Designing a minibinder against ribosomal protein uS8

The surface covered by our binder took in two helical patches and the loops nearby, mixing charged side chains and exposed backbone with a hydrophobic methionine and phenylalanine. It belonged to our target, the bacterial small ribosomal subunit protein uS8. Every structure and binding effect described here was computed, and none was measured.

The target sequence was: MTSDLIADMLTRLRNAARAGHESTEVRINNTCEKILNILKTEGFIEGFVVYKSESTRMAKVEMRYHLSQPAFSAIERVSKPGRRIYLPWKEIRPTRNNMGLSIFSTPKGVLSEKEAKFQHVGGEFLCRVY

The 92-residue binder started as: QDLLDLSPEARERLFFRFFGGEPDDEALERLLRYAQRGDTARAYRAFLAIAREYNGLRSEAKLRPYEGRLEHMFERFVRDARELLREQRAAQ

Modelled complex:
């Protein structure tokens, strides 16, 4: 039962980091790809390559490590299909004093908490990385 | 071409993106000056000084887990600053 593709992707990323794998393959949709772009830009992953496998859109994600430690210590799904969580921009707070990352789906796109706050847009709180 | 020509608006956006607050004009100016000169080591130390103050990383114990992330953020800071300057000039 795969009704939360974001949660599945985050779980695979977490497991790959915990196991020390150089890469992992995840099933993605458009929102997942936008999340991966932010993770790459913010330095939590090295990068990713989108491809199709048997009509399923996939990404091969290259994990990032520093001194043999994963670039993130935690990656969490926040808003879930059974319990959506929305925040107005004024209630968005820095994650770990801007050393971590929170990602929102907003009317202006999928944005980090810093961009959402700067642009004064609120949205659905998708996930948190630190 | 000169990072010191970044407008107040671009400086505000850049500072908020990396440090989360209102610009510390003196600290940011020093960072940009070293980056413009190509003095990467001093630019990075200036970047770290701001992060220690504004990202709550004053002790070595707090800073150490973020070493790789801080290096990445610094490299991106310089890239983003140049990108914002380019956008500023294209809007003239």
């Amino acid at each position: 039962m795969t009704s939360d593709l974001i949660a599945d992707m985050l779980t695979r990323l977490r497991n790959a980091a915990r196991a020390g794998h150089e890469s992992t393959e995840v099933r993605i949709n458009n929102t997942c790809e936008k999340i991966l772009n932010i993770l790459k830009t913010e330095g939590f992953i090295e990068g990713f390559v989108v491809y199709k496998s048997e009509s399923t859109r996939m990404a091969k994600v290259e994990m990032r490590y520093h001194l043999s430690q994963p670039a993130f210590s935690a990656i969490e799904r926040v808003s879930k299909p059974g319990r959506r969580i929305y925040l107005p921009w004024k209630e968005i707070r820095p994650t770990r004093n801007n050393m971590g990352l929170s990602i929102f789906s907003t009317p202006k796109g999928v944005l980090s908490e810093k961009e959402a706050k700067f642009q004064h847009v609120g949205g659905e709180f998708l996930c948190r990385v630190y | 071409q000169d990072l010191l020509d970044l407008s107040p608006e671009a400086r505000e956006r850049l500072f908020f993106r990396f440090f989360g607050g209102e610009p510390d004009d003196e600290a940011l100016e020093r960072l940009l000056r070293y980056a413009q000169r190509g003095d990467t080591a001093r630019a990075y130390r200036a970047f770290l000084a701001i992060a220690r103050e504004y990202n709550g990383l004053r002790s070595e114990a707090k800073l150490r887990p973020y070493e790789g992330r801080l290096e990445h953020m610094f490299e991106r800071f310089v890239r983003d600053a140049r990108e914002l300057l380019r956008e500023q000039r294209a809007a003239q």

At the outset, the binder's first helix lay against target residues K114, E115, K117 and F118. Its fifth helix ran along the target from T41 to F44, and several binder side chains gathered around target M99. Each mutant was made from the best design so far, the parent sequence, and compared with it.

The mutant H72Q showed a loss in predicted affinity. On the binder's fifth helix, histidine had hydrogen-bonded to the backbone of target T41 and G43 while resting against E42 and G43. Glutamine engaged target R64 instead, apparently a poor exchange, and the parent sequence stood.

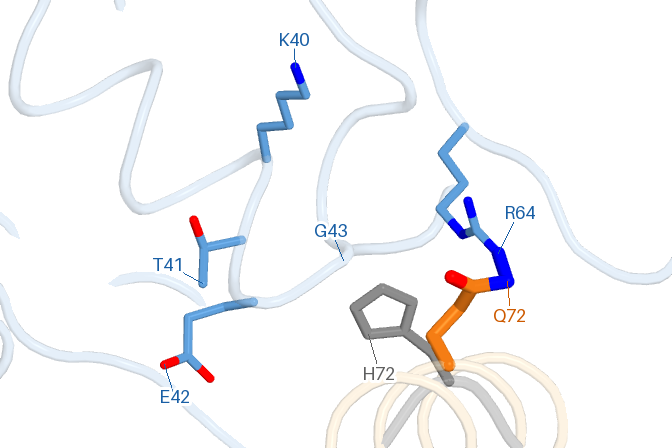
H72Q near target T41, E42, G43 and R64, with the old side chain in gray, the new one in orange and target residues in blue. In every panel, a dashed line is a polar contact in that particular model; only those that persist from model to model count as bonds in the text.

R76Q, a turn along the same helix, had a neutral influence on predicted binding and was not kept. The salt bridge to target E42 disappeared, but glutamine hydrogen-bonded to the backbone of target T41, and binder R17 took up a salt bridge with E42. Those gains may have offset the loss.

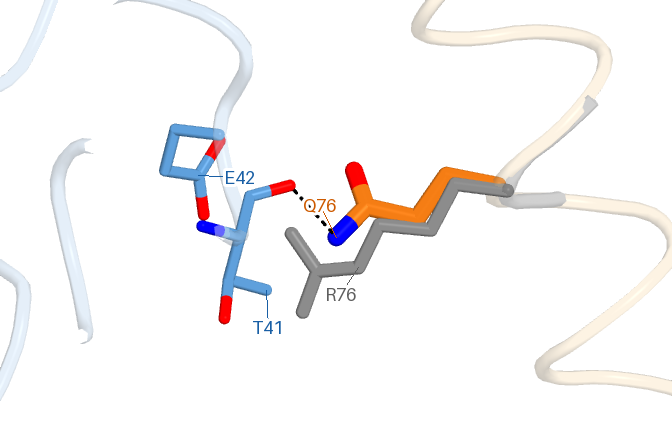
R76Q beside target T41 and E42.

Introduced into the parent sequence, R69L produced a loss in modelled binding and was dropped. This fifth-helix arginine had formed a salt bridge with target E42, hydrogen-bonded to the backbone of E42 and M99, and leaned on F44 and M99. Leucine offered only packing, against target G43 and M99, suggesting that hydrophobic contact could not replace the charged, hydrogen-bonding tip.

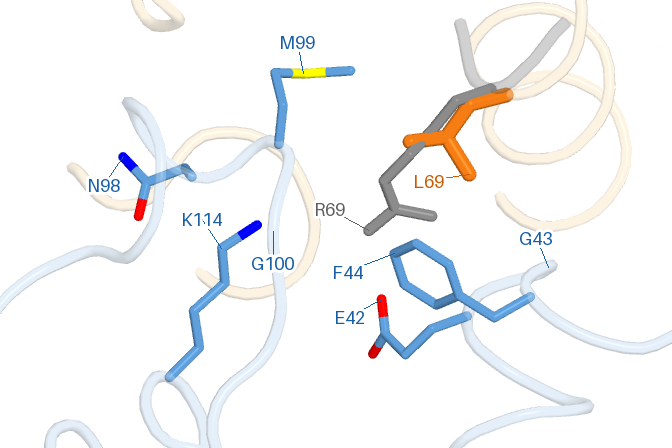
R69L among target E42, G43, F44 and M99.

The R69V mutant was predicted to leave the binder far less able to bind, and it too was dropped. No reliable bound arrangement emerged, so its contacts could not be read. Valine lacks arginine's reach and charge, and its branching suits a helix less well than leucine's, which might explain the larger loss.

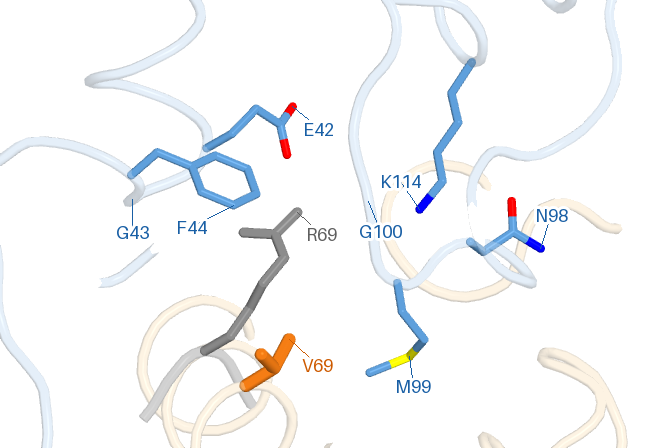
R69V with target E42, F44 and M99.

R17L, in the first helix, brought a gain in predicted affinity. Arginine had only grazed target K114, whereas leucine settled against it and added a backbone hydrogen bond. Lysine's long hydrocarbon stem may have suited a nonpolar neighbour better than another positive charge. This mutant became the parent sequence.

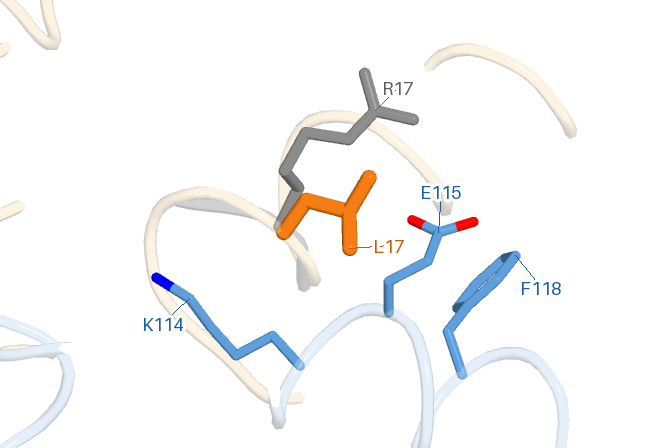
R17L near target K114, E115 and F118.

H72Q, now alongside L17, disfavored binding in the model and was set aside. Histidine's hydrogen bonds to the target backbone and its packing against E42 and G43 vanished again, leaving glutamine touching only target R64.

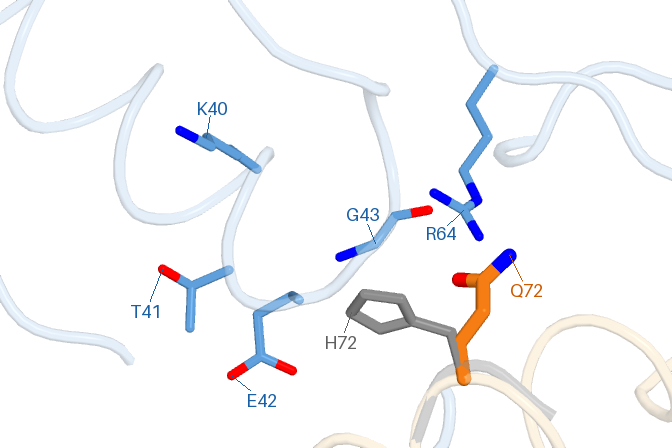
H72Q with target T41, E42, G43 and R64.

Placed in the first helix, F16V produced no net change in computed binding and was not adopted. Phenylalanine had spanned target K114, K117 and F118, while the smaller valine reached only F118. Contacts shifted elsewhere too: binder R69 lost its salt bridge, for example, while binder L17 gained packing against target E115. The changes may have roughly balanced.

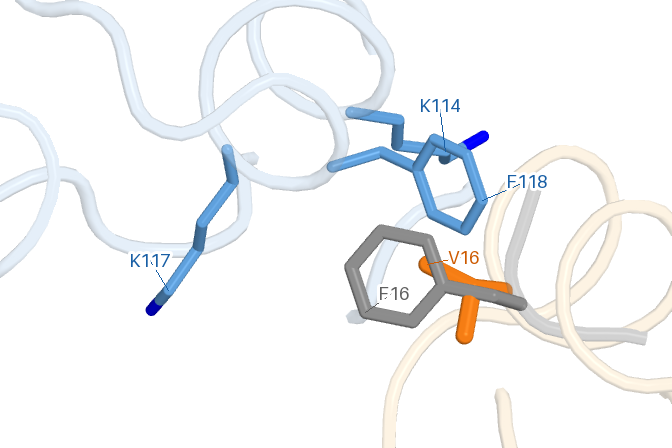
F16V facing target K114, K117 and F118.

The H72F mutant was predicted to leave the binder better able to bind. Phenylalanine gave up histidine's hydrogen bonds but lay across target T41, E42, G43 and R64, while binder N55 lost its bond to target N97. Taken with the glutamine results, this suggested that a flat ring covering the patch mattered more than hydrogen bonding, since glycine leaves the backbone open to close packing. F72 was carried forward.

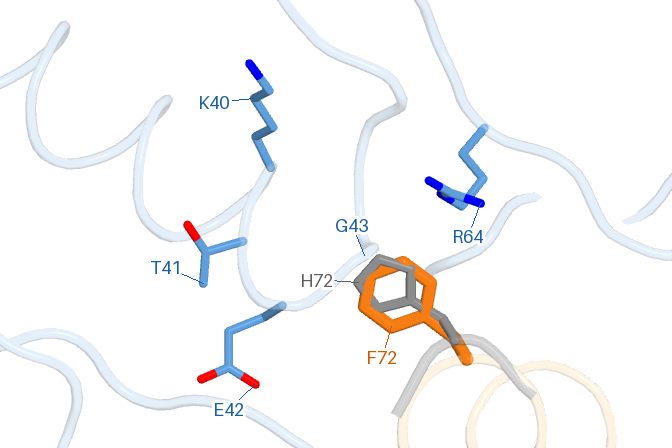
H72F beside target T41, E42, G43 and R64.

The reversal L17R left predicted affinity about level, so leucine stayed. Arginine kept the backbone hydrogen bond to target K114 but lost the packing. Meanwhile binder N55 regained its bond to target N97, and binder R13 lost its salt bridge to target E115. Leucine's earlier advantage therefore seemed to depend on the surrounding sequence.

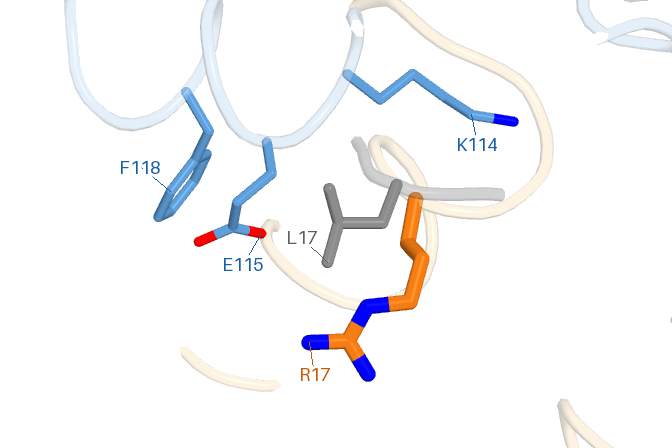
L17R near target K114, E115 and F118.

R42A, in the binder's third helix, had a neutral influence on modelled binding and was not retained. Neither the long, charged arginine nor the small alanine made lasting contact with the target.

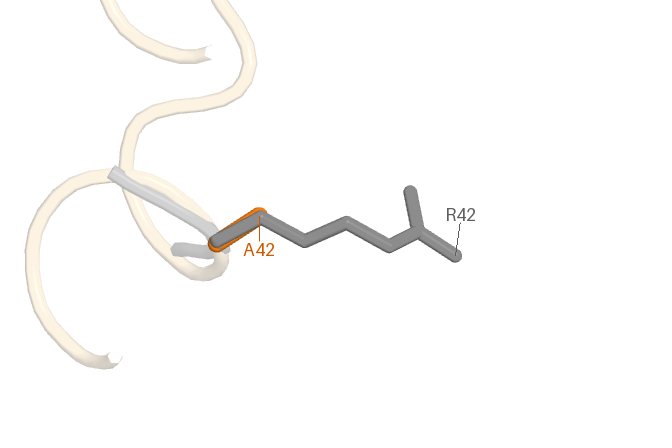
R42A, with no target residue close enough to be drawn.

Introduced into the fifth helix, E71Q produced no net change in predicted binding, and the parent sequence stood. Glutamate and glutamine both merely brushed target H66, so the charge probably mattered little there.

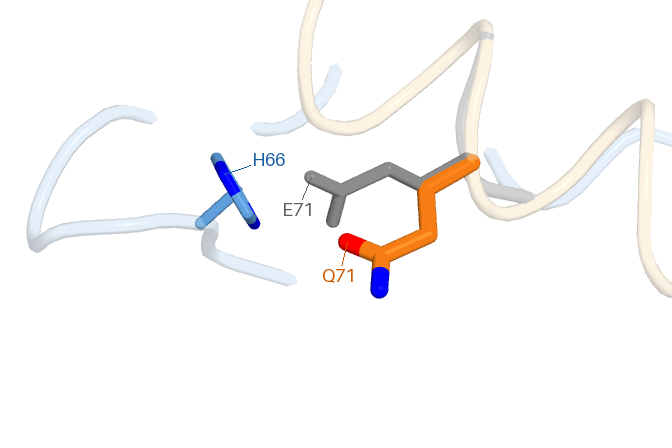
E71Q beside target H66.

The F18T mutant was computed to be better able to bind, and it became the parent sequence. This first-helix phenylalanine had made no persistent target contact, and threonine scarcely reached target K114. Elsewhere, binder N55 and R76 gained hydrogen bonds to the backbone of target N97 and T41, respectively, although binder R69 came near the like charge of K114. Removing a bulky ring may have let the binder settle differently, but the direct contacts did not explain the gain.

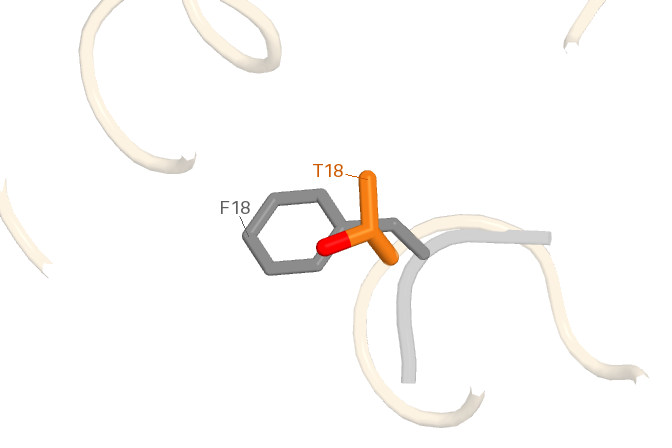
F18T, with no target residue near enough to be shown.

E9A, early in the first helix, gave parity in predicted affinity and was left behind. Neither side chain engaged the target steadily, consistent with a charge the interface did not use.

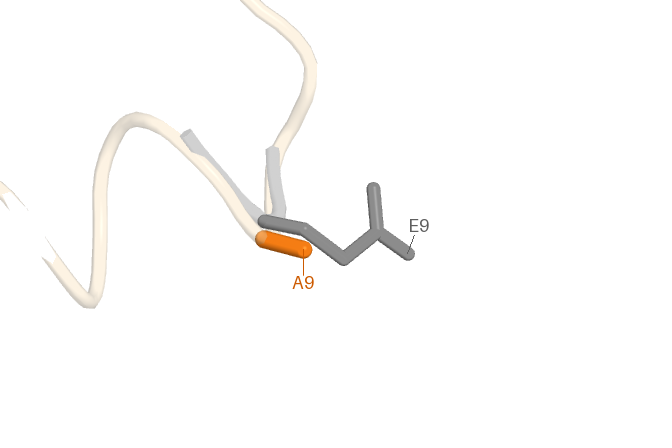
E9A, with no target residue within drawing range.

E53R, in the third helix, was neutral for computed binding and was not kept. It reversed a charge, but the position had no stable target contact before or after.

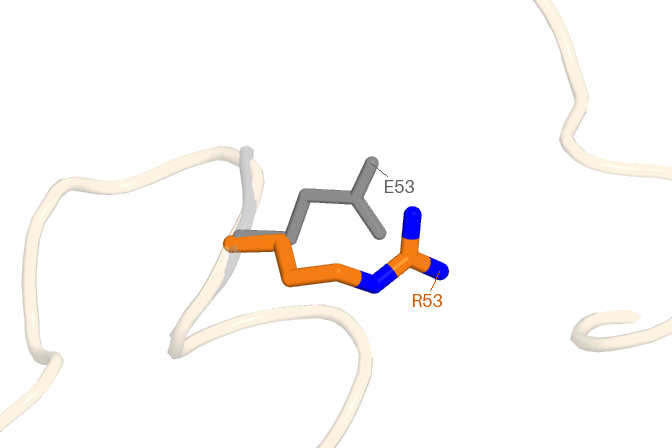
E53R, with no target residue close enough to appear.

Introduced into the parent sequence, F72L produced a large loss in predicted binding, so phenylalanine stayed. Leucine still touched target R64 but no longer covered T41, E42 and G43, much as with glutamine. Hydrophobicity alone seemed insufficient, strengthening the case for an aromatic ring.

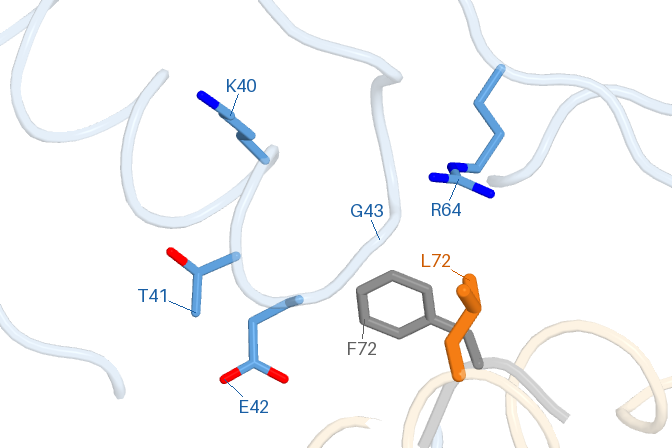
F72L with target T41, E42, G43 and R64.

The N55G mutant, in the third helix, was predicted to leave the binder better able to bind, and it was kept. Asparagine had hydrogen-bonded to the backbone of target N97 and rested against M99. Glycine bonded to N97 through its own backbone. Around it, binder Y54 gained a backbone hydrogen bond to target N98, binder Y66 hydrogen-bonded to N97, and binder L57 shifted from M99 to N97. Binder R69 also no longer sat near target K114. Removing the side chain plausibly allowed a closer fit to the target loop.

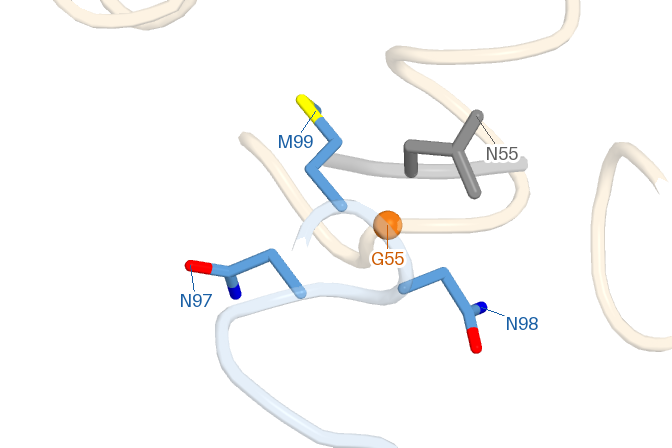
N55G beside target N97, N98 and M99.

The best design overall combined R17L, F18T, N55G and H72F. Its predicted binding was far better than the starting design's, and its interface was modelled with confidence.

Its sequence was: QDLLDLSPEARERLFFLTFGGEPDDEALERLLRYAQRGDTARAYRAFLAIAREYGGLRSEAKLRPYEGRLEFMFERFVRDARELLREQRAAQ

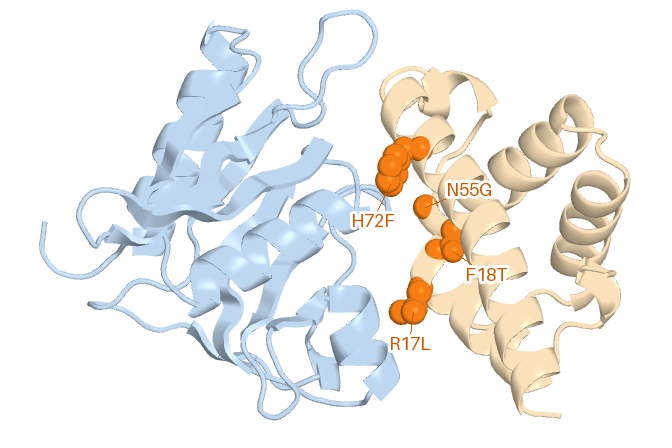
The whole final complex, with the target in pale blue, the binder in pale orange and side chains that differ from the start as orange spheres.

So what did this target want from a binder? Most clearly, the predictions favored arginine at binder position 69, linking target E42 and M99, and an aromatic ring at 72 covering target T41 to G43, with phenylalanine the best of those tried. They also favored glycine at 55 against the target's N97 loop and, for less obvious reasons, threonine over phenylalanine at 18.

Binder R13, F16 and L17 covered the target helix from K114 to F118, though valine was tolerated at 16 and leucine's benefit at 17 depended on context. Position 76 accepted arginine or glutamine, and charge changes at or beyond the interface's edge made little difference. The substitutions to avoid, according to the predictions, were shorter aliphatic residues at 69 and ringless ones at 72.